The site on this winged helix DNA-binding domain-containing protein from Bradyrhizobium posed a mixed chemical problem. Its largely helical surface interspersed nonpolar side chains with charged and polar groups, so an antibody Fv had to cover the former without stranding the latter. Structures were modelled, and whether a mutation strengthened, weakened or maintained binding was assessed by computation rather than measurement.

Target: MTDNTAPFAHLGLERAIALRWTLRDIKAKRLKLSPVSAGDLNILTELGLIEMRDDVPVLTNAGHAVLD

Starting Fv: VH: EVQLVQSGGGLVKPGGSLRLSCAASGITSSNPSMSWVRQAPGKGLEWVSVIYSSGNTYYADSVKGRFTISRDNSKNTLYLQMNSLRAEDTAVYYCARRGDPYNIFNGFAYWGQGTLVTVSS VL: DIQMTQSPSSLSASVGDRVTITCRASQSIESFLNWYQQKPGKAPKLLIYAASTLQSGVPSRFSGSGSETEFTLTISSLHPDDFATYYCQQYLSPSSRTFGQGTKVEIK

Computed backbone of the complex, before any changes:
């Protein structure tokens, strides 16, 4: 898998993998059982991969693209 | 070195409108989030709004529906459109940016010089 | 909304004194807390982020501690340049920031 890591280019591999799992949890709406940390919310929002709607994170188009 | 230079402001009557500008200079390879923070005379700091690289925006309840944050990336300029101004909006308005956008814990390391907005009958 | 309450609102101190300022959050903010210094007519200056990390160029006499709901800014030995107003700020959620009301440190 040739992973385009441009959104995570400044991060280590383990952190990038963890953030992709967080995006999957957000996409699948698994947040009751797998709450998103404030750190992940902040970096994913700064990177333009999620947005907050009524205090609930949702993926942006760029966030969906990272998982494709 | 990042510098934030503000313009706009002035005296306006209640119900009026103003647009504030904040021009960023210096070398950057990213599109960091930008915020507005205000300070009424003799009072503390109040966060007003943020715009992220995604284009998404958030507002303090005190300004929701009246203020609009935006930016023009081709000019490296942040804007605050303020409509339906009230006396309680009188403040010095600062633009602010985080020091390292990829360090999620970083605070506002870069600030504009401040622009006074006076809303008075 | 997360409310931030600083204490004291003001204090008087002499050069060389140890100064301690407290900030309390109405709910846990983990370690998502910044400290700023502001002098009259100037923009705020970032001192500490992530509750305890010193910003580059800030003297080591400044330190921060705490987590969850209670945080402390300490100036180990006050310098003339430290007479200013200090603000804490929470940034737990990307959609909201809240400052404390400020603490003015004045010369005794």
């Amino acid at each position: 898998m040739t992973d385009n890591t441009a959104p995570f280019a400044h991060l280590g591999l383990e952190r990038a993998i963890a953030l992709r799992w967080t995006l999957r949890d957000i996409k699948a709406k698994r947040l009751k059982l797998s709450p998103v940390s404030a750190g992940d919310l902040n970096i994913l929002t700064e990177l333009g991969l999620i947005e907050m709607r009524d205090d609930v994170p949702v993926l942006t188009n760029a966030g969906h693209a990272v998982l494709d | 070195e990042v510098q934030l230079v503000q313009s706009g402001g002035g005296l306006v009557k209640p119900g009026g409108s103003l647009r504030l500008s904040c021009a960023a200079s210096g070398i950057t390879s990213s599109n960091p989030s930008m915020s507005w923070v205000r300070q009424a005379p003799g009072k503390g700091l109040e966060w007003v709004s943020v715009i992220y690289s995604s284009g998404n925006t958030y507002y303090a309840d005190s300004v929701k529906g009246r203020f609009t944050i935006s930016r023009d990336n081709s000019k490296n300029t942040l804007y605050l459109q303020m409509n339906s101004l009230r006396a309680e909006d009188t403040a010095v308005y600062y633009c602010a940016r985080r020091g390292d956008p990829y360090n999620i814990f970083n605070g506002f390391a870069y600030w504009g010089q401040g622009t006074l907005v006076t809303v008075s009958s | 909304d997360i409310q931030m309450t600083q204490s004291p609102s003001s204090l008087s101190a002499s050069v060389g004194d140890r100064v301690t300022i407290t900030c309390r959050a109405s709910q846990s903010i983990e370690s998502f807390l910044n400290w700023y210094q502001q002098k009259p007519g100037k923009a705020p200056k970032l001192l500490i982020y992530a509750a305890s990390t010193l910003q580059s160029g800030v003297p080591s006499r400044f330190s921060g501690s705490g987590s969850e709901t209670e945080f402390t800014l300490t100036i180990s030995s006050l310098h003339p340049d430290d007479f200013a107003t200090y603000y804490c700020q929470q940034y737990l959620s990307p959609s909201s920031r809240t400052f404390g009301q400020g603490t003015k440190v004045e010369i005794k």

Numbering ran sequentially along each chain. Binder residues are marked heavy or light, and unmarked residues belong to the target. The starting design was the first running best.

## Variant 1

Heavy Tyr52, which lay against Thr45 and Glu46, was mutated to Asp, and heavy Ile104, which touched Gly39, Asn42 and Ile43, to Val. Under these mutations, predicted binding was far worse. No reliable pose emerged. Both side chains shrank, and a carboxylate near Glu46 may have added repulsion.

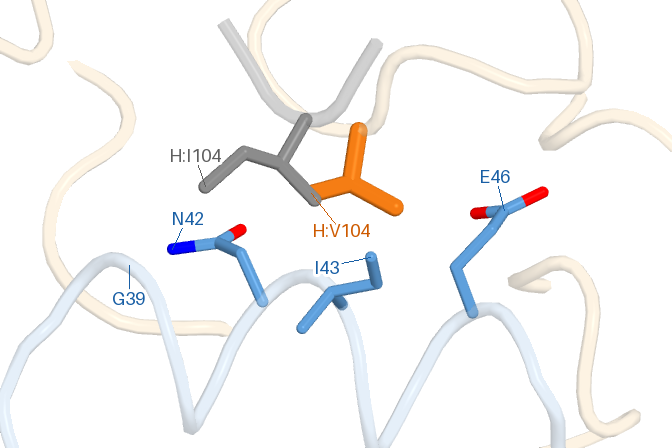
Heavy Ile104 to Val, overlaid on the earlier pose near Gly39, Asn42, Ile43 and Glu46, with the old side chain gray, the new orange and target residues blue. Dashes in these pictures mark polar contacts in a single prediction; a bond that most other predictions lack is treated as absent in the text.

## Variant 2

Heavy Ser33 to Arg replaced a hydrogen-bonding partner of Glu46, and heavy Tyr102 to Lys removed a ring touching His10 and Leu47. If both were introduced, binding was expected to weaken. Heavy Arg33 formed a salt bridge with Glu46, but heavy Lys102 found no lasting partner, and CDR-H2 lost contacts with Glu46, Gly48 and Glu51. The bulky arginine may have displaced that loop.

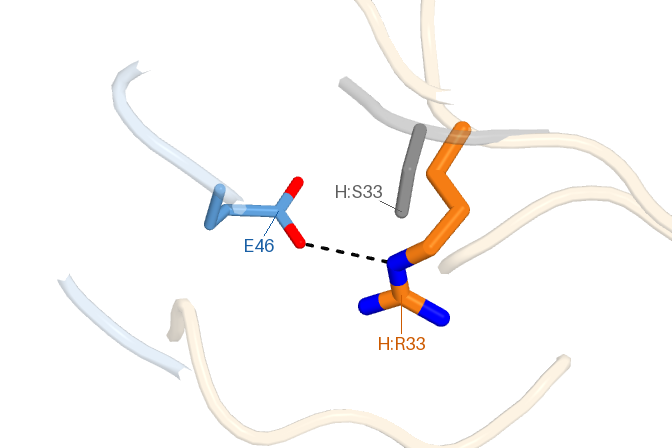
Heavy Ser33 to Arg, beside Glu46.

## Variant 3

Heavy Tyr102, against His10 and Leu47, became Gly, and light Pro94, against Leu41, Asn42, Thr45 and Met52, became Phe. Where these mutations were made, predicted affinity climbed, and both were carried forward.

Heavy Gly102 hydrogen-bonded to His10 through its backbone, while light Phe94 covered Leu41, Thr45 and Met52. The pose shifted: heavy Ile104 reached Leu47 and heavy Phe105 reached Leu11 and Ile43, although CDR-H2 gave up contacts with Glu46, Gly48 and Glu51. Broader nonpolar burial probably outweighed those losses.

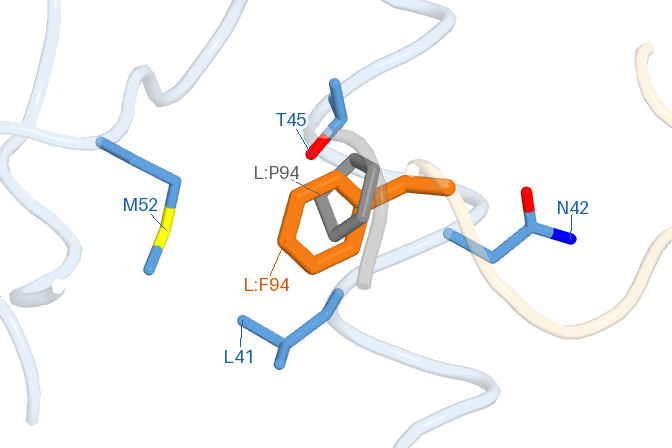
Light Pro94 to Phe, among Leu41, Asn42, Thr45 and Met52.

## Variant 4

Heavy Asn56, next to Glu51, and light Leu92, next to Ala38, were each mutated to Trp. When both were introduced, the complex was predicted to be much weaker. Its arrangement was uncertain, and either indole may have been too large for its site.

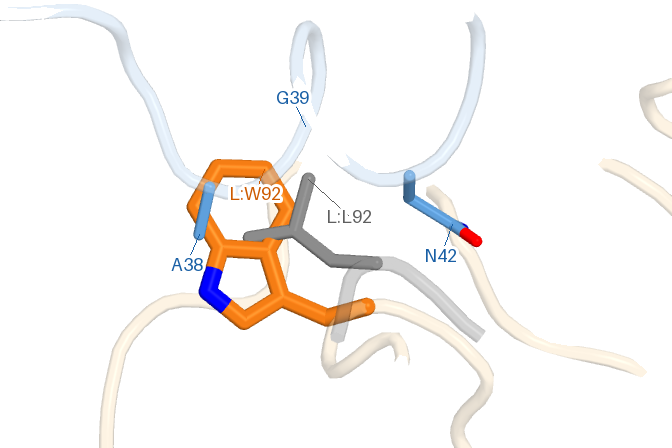
Light Leu92 to Trp, near Ala38, Gly39 and Asn42.

## Variant 5

Heavy Ser33, hydrogen-bonded to Glu46, became Tyr, and light Phe94, covering Leu41, Thr45 and Met52, became Ile. This variant's computed binding fell far short of the running best.

Light Ile94 kept those partners and added Asn42, whereas heavy Tyr33 merely rested against Glu46. Heavy Arg98 lost its packing against Glu46, and light Arg97 its hydrogen bond to Asn42. Disruption of this polar cluster was a plausible cause.

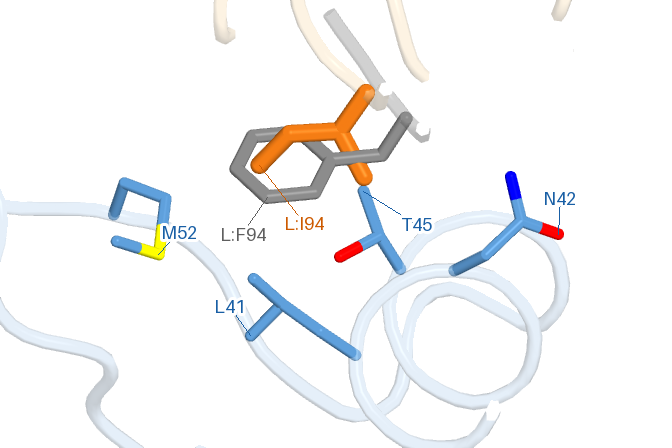
Light Phe94 to Ile, among Leu41, Asn42, Thr45 and Met52.

## Variant 6

Light Phe32 to Thr removed a ring lying over Gly39 and Ile43, and light Leu92 to Tyr added one at the Ala38 contact. Predicted affinity afterward was sharply reduced. The Fv could not be placed with confidence, perhaps because one position was underfilled and the other crowded.

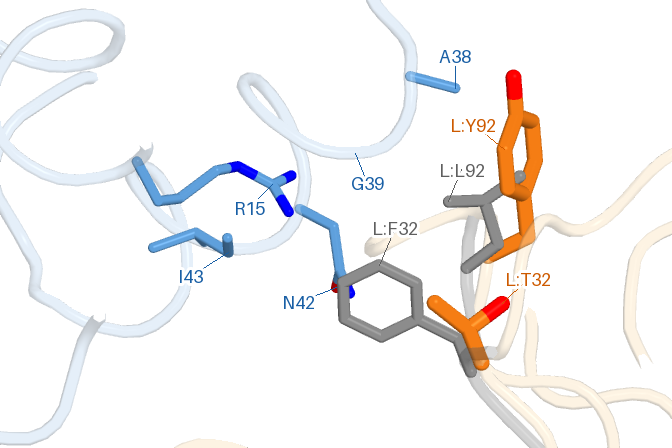
Light Leu92 to Tyr and light Phe32 to Thr, overlaid on the earlier pose near Arg15, Ala38, Gly39, Asn42 and Ile43.

## Variant 7

Light Leu92, touching Ala38, and light Arg97, hydrogen-bonded to Asn42, both became Lys. Under these mutations, modelled binding was far worse.

Light Lys92 retained Ala38 and made a backbone hydrogen bond to Asn42, but light Lys97 only grazed Asn42. Light Phe32 traded Ile43 for Ala38, and heavy Phe105 left Leu11. Lysine may have been a poor substitute for both the nonpolar leucine and arginine's longer, multidentate side chain.

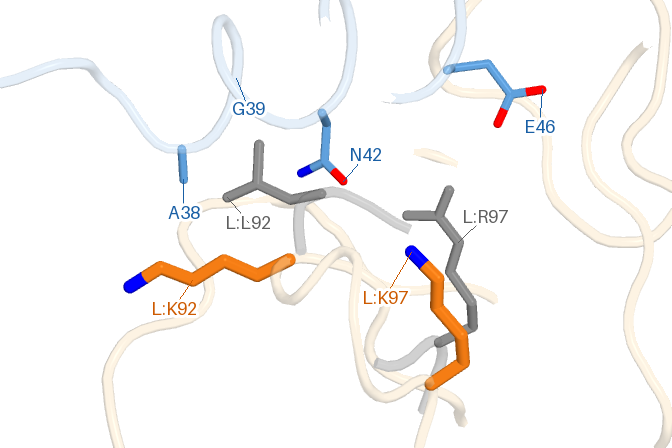
Light Leu92 to Lys and light Arg97 to Lys, near Ala38, Gly39, Asn42 and Glu46.

## Variant 8

Heavy Ile104 to Pro and heavy Phe105 to Leu altered two residues touching Leu11 and Ile43, the first also reaching Leu47. With both introduced, binding was predicted to improve, and this became the running best.

Those contacts survived, and heavy Pro104 added Glu46. Heavy Asp100 hydrogen-bonded to His10, heavy Asn103 settled against it, and heavy Asn56 bonded to the Met52 backbone, although light Arg97 released Asn42. A stiffer, less bulky CDR-H3 may have seated more closely.

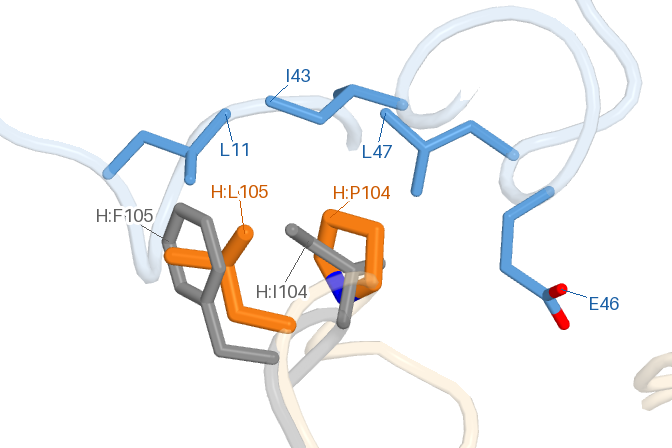
Heavy Ile104 to Pro and heavy Phe105 to Leu, beside Leu11, Ile43, Glu46 and Leu47.

## Variant 9

Heavy Ser53, which brushed Gly48, became Gly, and heavy Gly102, backbone-bonded to His10, became Arg. Where these mutations were made, predicted affinity was roughly preserved, and neither was adopted. Heavy Gly53 made no persistent contact, while heavy Arg102 kept the hydrogen bond and also leaned on His10. A backbone interaction presumably depended little on the side chain.

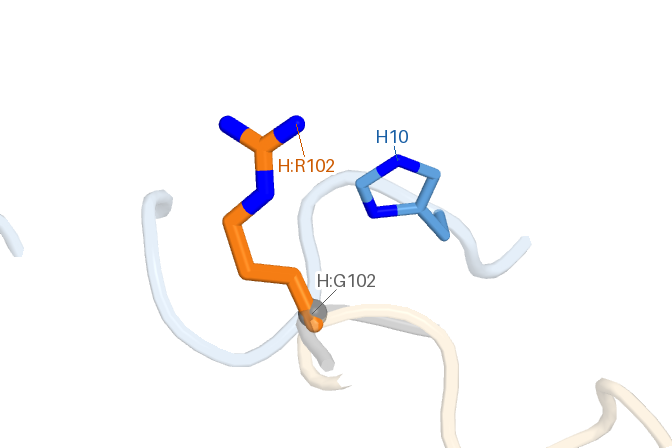
Heavy Gly102 to Arg, beside His10.

## Variant 10

Heavy Tyr52, against Thr45 and Glu46, became His, and light Leu92, which touched Ala38 and backbone-bonded to Asn42, became Ile. When these were introduced, the modelled complex was tighter, and both were kept.

Heavy His52 touched only Thr45, while light Ile92 covered Ala38 and Gly39 without the Asn42 bond. Heavy Pro104 left Glu46, but heavy Arg98 bonded to that residue's backbone, light Arg97 regained Asn42, and heavy Ser54 met Glu51. The smaller ring may have made room around Glu46, and isoleucine may have fitted the flat helix surface better.

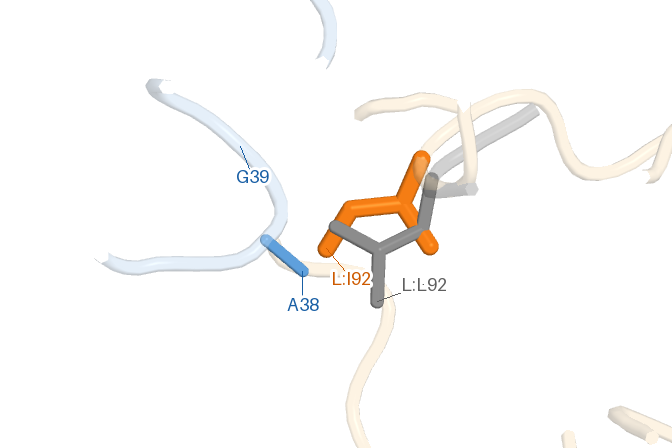
Light Leu92 to Ile, beside Ala38 and Gly39.

## Variant 11

Heavy Tyr58, in marginal contact with Met52, became Phe, and light Phe32, over Gly39 and Ile43, became Tyr. This variant was predicted to underperform the running best.

Heavy Phe58 remained marginal. Light Tyr32 kept its packing and hydrogen-bonded to Arg15 and the Gly39 backbone, but light Glu30 lost its salt bridge with Arg15. The new hydroxyl may have displaced a more valuable partner.

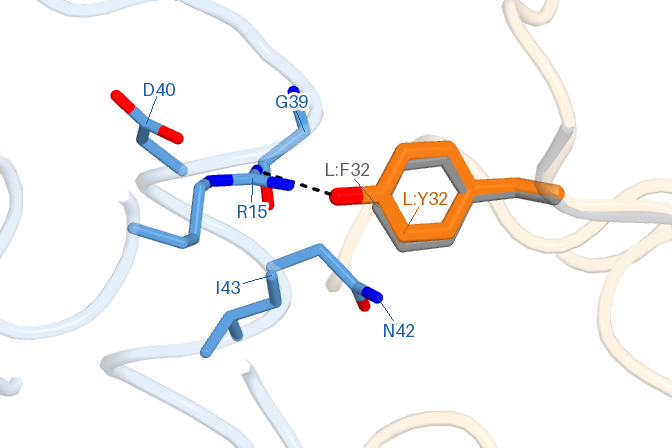
Light Phe32 to Tyr, near Arg15, Gly39, Asp40, Asn42 and Ile43.

## Variant 12

Heavy Ser53, skimming Thr45 and Gly48, became Asp, and light Tyr91, backbone-bonded to Asn42, became His. Computed affinity afterward was essentially unchanged, and the running best stood.

Heavy Asp53 stayed peripheral and light His91 kept the backbone bond, suggesting that neither side chain was critical. Light Phe32 gained contact with Asn42, while light Arg97 lost its bond there and heavy Leu105 left Ile43.

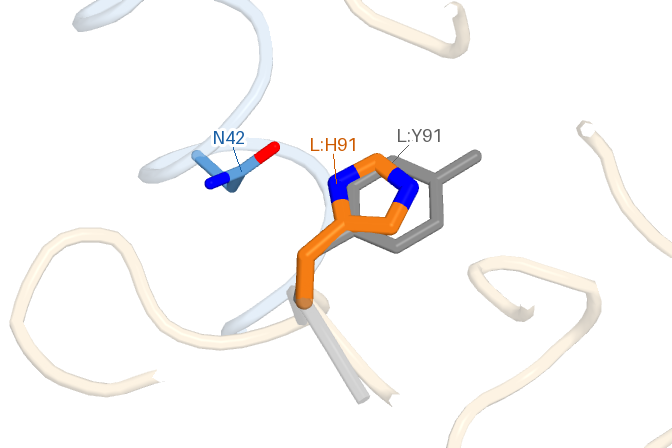
Light Tyr91 to His, beside Asn42.

## Variant 13

Heavy Arg98, which held Glu46 by a salt bridge and a bond to its backbone, became Tyr. Heavy Leu105, against Leu11 and Ile43, reverted to Phe. Under these mutations, predicted binding was much worse.

Heavy Tyr98 hydrogen-bonded to Glu46 but could not pair with its charge, a likely cost. Heavy Phe105 touched the same partners as the leucine, and heavy Asp100 lost its bond to His10.

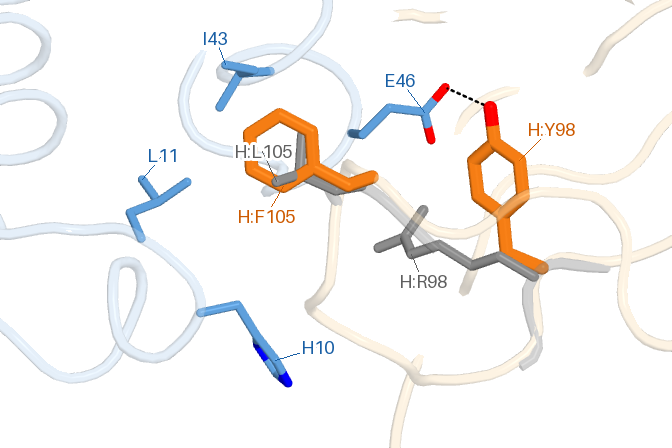
Heavy Leu105 to Phe and heavy Arg98 to Tyr, near His10, Leu11, Ile43 and Glu46.

## Variant 14

Heavy Ser54, against Glu51, became Asn, and heavy Leu105, against Leu11 and Ile43, again became Phe. If both were introduced, binding was expected to weaken greatly.

All these contacts persisted, and heavy Asn54 added a hydrogen bond to the Ile50 backbone, so contacts did not explain the decline. Heavy Phe105, shared with variant 13, may have fitted poorly beside heavy Pro104, but it was never tested alone.

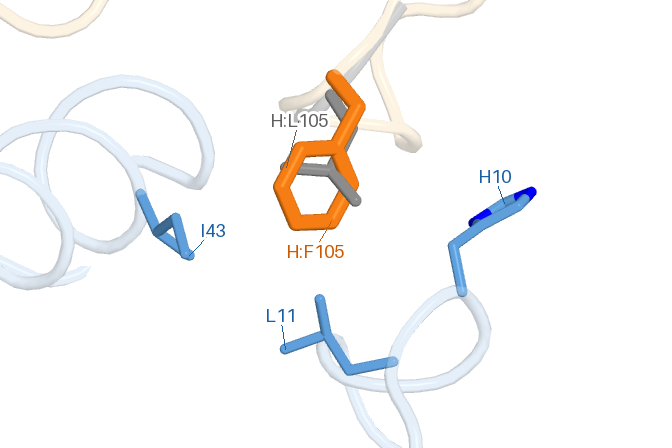
Heavy Leu105 to Phe, near His10, Leu11 and Ile43.

## Variant 15

Light Phe32, over Gly39 and Ile43, became Asp, and light Ile92, over Ala38 and Gly39, reverted to Leu. Where these mutations were made, predicted affinity dropped steeply. No dependable binding mode was found. Since earlier designs had accommodated the leucine, replacing an aromatic face with a carboxylate was the likelier cause.

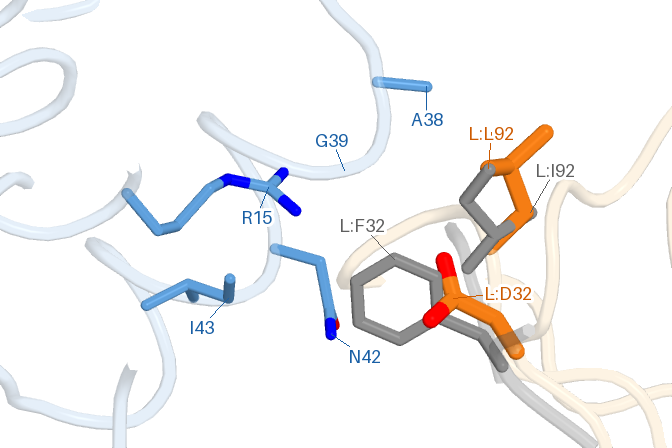
Light Phe32 to Asp and light Ile92 to Leu, overlaid on the earlier pose near Arg15, Ala38, Gly39, Asn42 and Ile43.

## The final design and the target's preferences

Variant 10 was best overall, with a confidently modelled interface and predicted binding far better than the start. It carried heavy His52, Gly102, Pro104 and Leu105, and light Ile92 and Phe94.

Final Fv: VH: EVQLVQSGGGLVKPGGSLRLSCAASGITSSNPSMSWVRQAPGKGLEWVSVIHSSGNTYYADSVKGRFTISRDNSKNTLYLQMNSLRAEDTAVYYCARRGDPGNPLNGFAYWGQGTLVTVSS VL: DIQMTQSPSSLSASVGDRVTITCRASQSIESFLNWYQQKPGKAPKLLIYAASTLQSGVPSRFSGSGSETEFTLTISSLHPDDFATYYCQQYISFSSRTFGQGTKVEIK

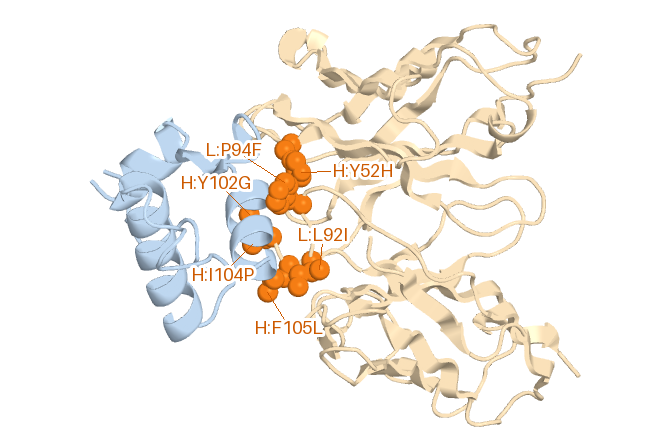
The final complex, with the target pale blue, the binder pale orange and side chains differing from the start as orange spheres.

Because mutations came in pairs, individual preferences remained inferences. The predictions favored a polar center, with small heavy Ser33 and cationic heavy Arg98 and light Arg97 around Glu46, the last also bonding to Asn42. At the edges, light Glu30 paired with Arg15, heavy Asp100 bonded to His10, and heavy Asn56 to the Met52 backbone.

Around that center, they favored well-fitted, mostly nonpolar side chains: compact heavy Pro104 and Leu105 over Leu11, Ile43 and Leu47; light Phe32 and Ile92 along Ala38, Gly39 and Ile43; light Phe94 over Leu41, Thr45 and Met52; and heavy His52 against Thr45. Heavy positions 53 and 102 and light position 91 appeared more tolerant.

The predictions argued against bulk at heavy 33, acid at heavy 52, loss of either arginine, small polar residues at light 32, aromatics or lysine at light 92, and Phe at heavy 105 beside the proline. They also disfavored new polar contacts gained at the expense of established ones.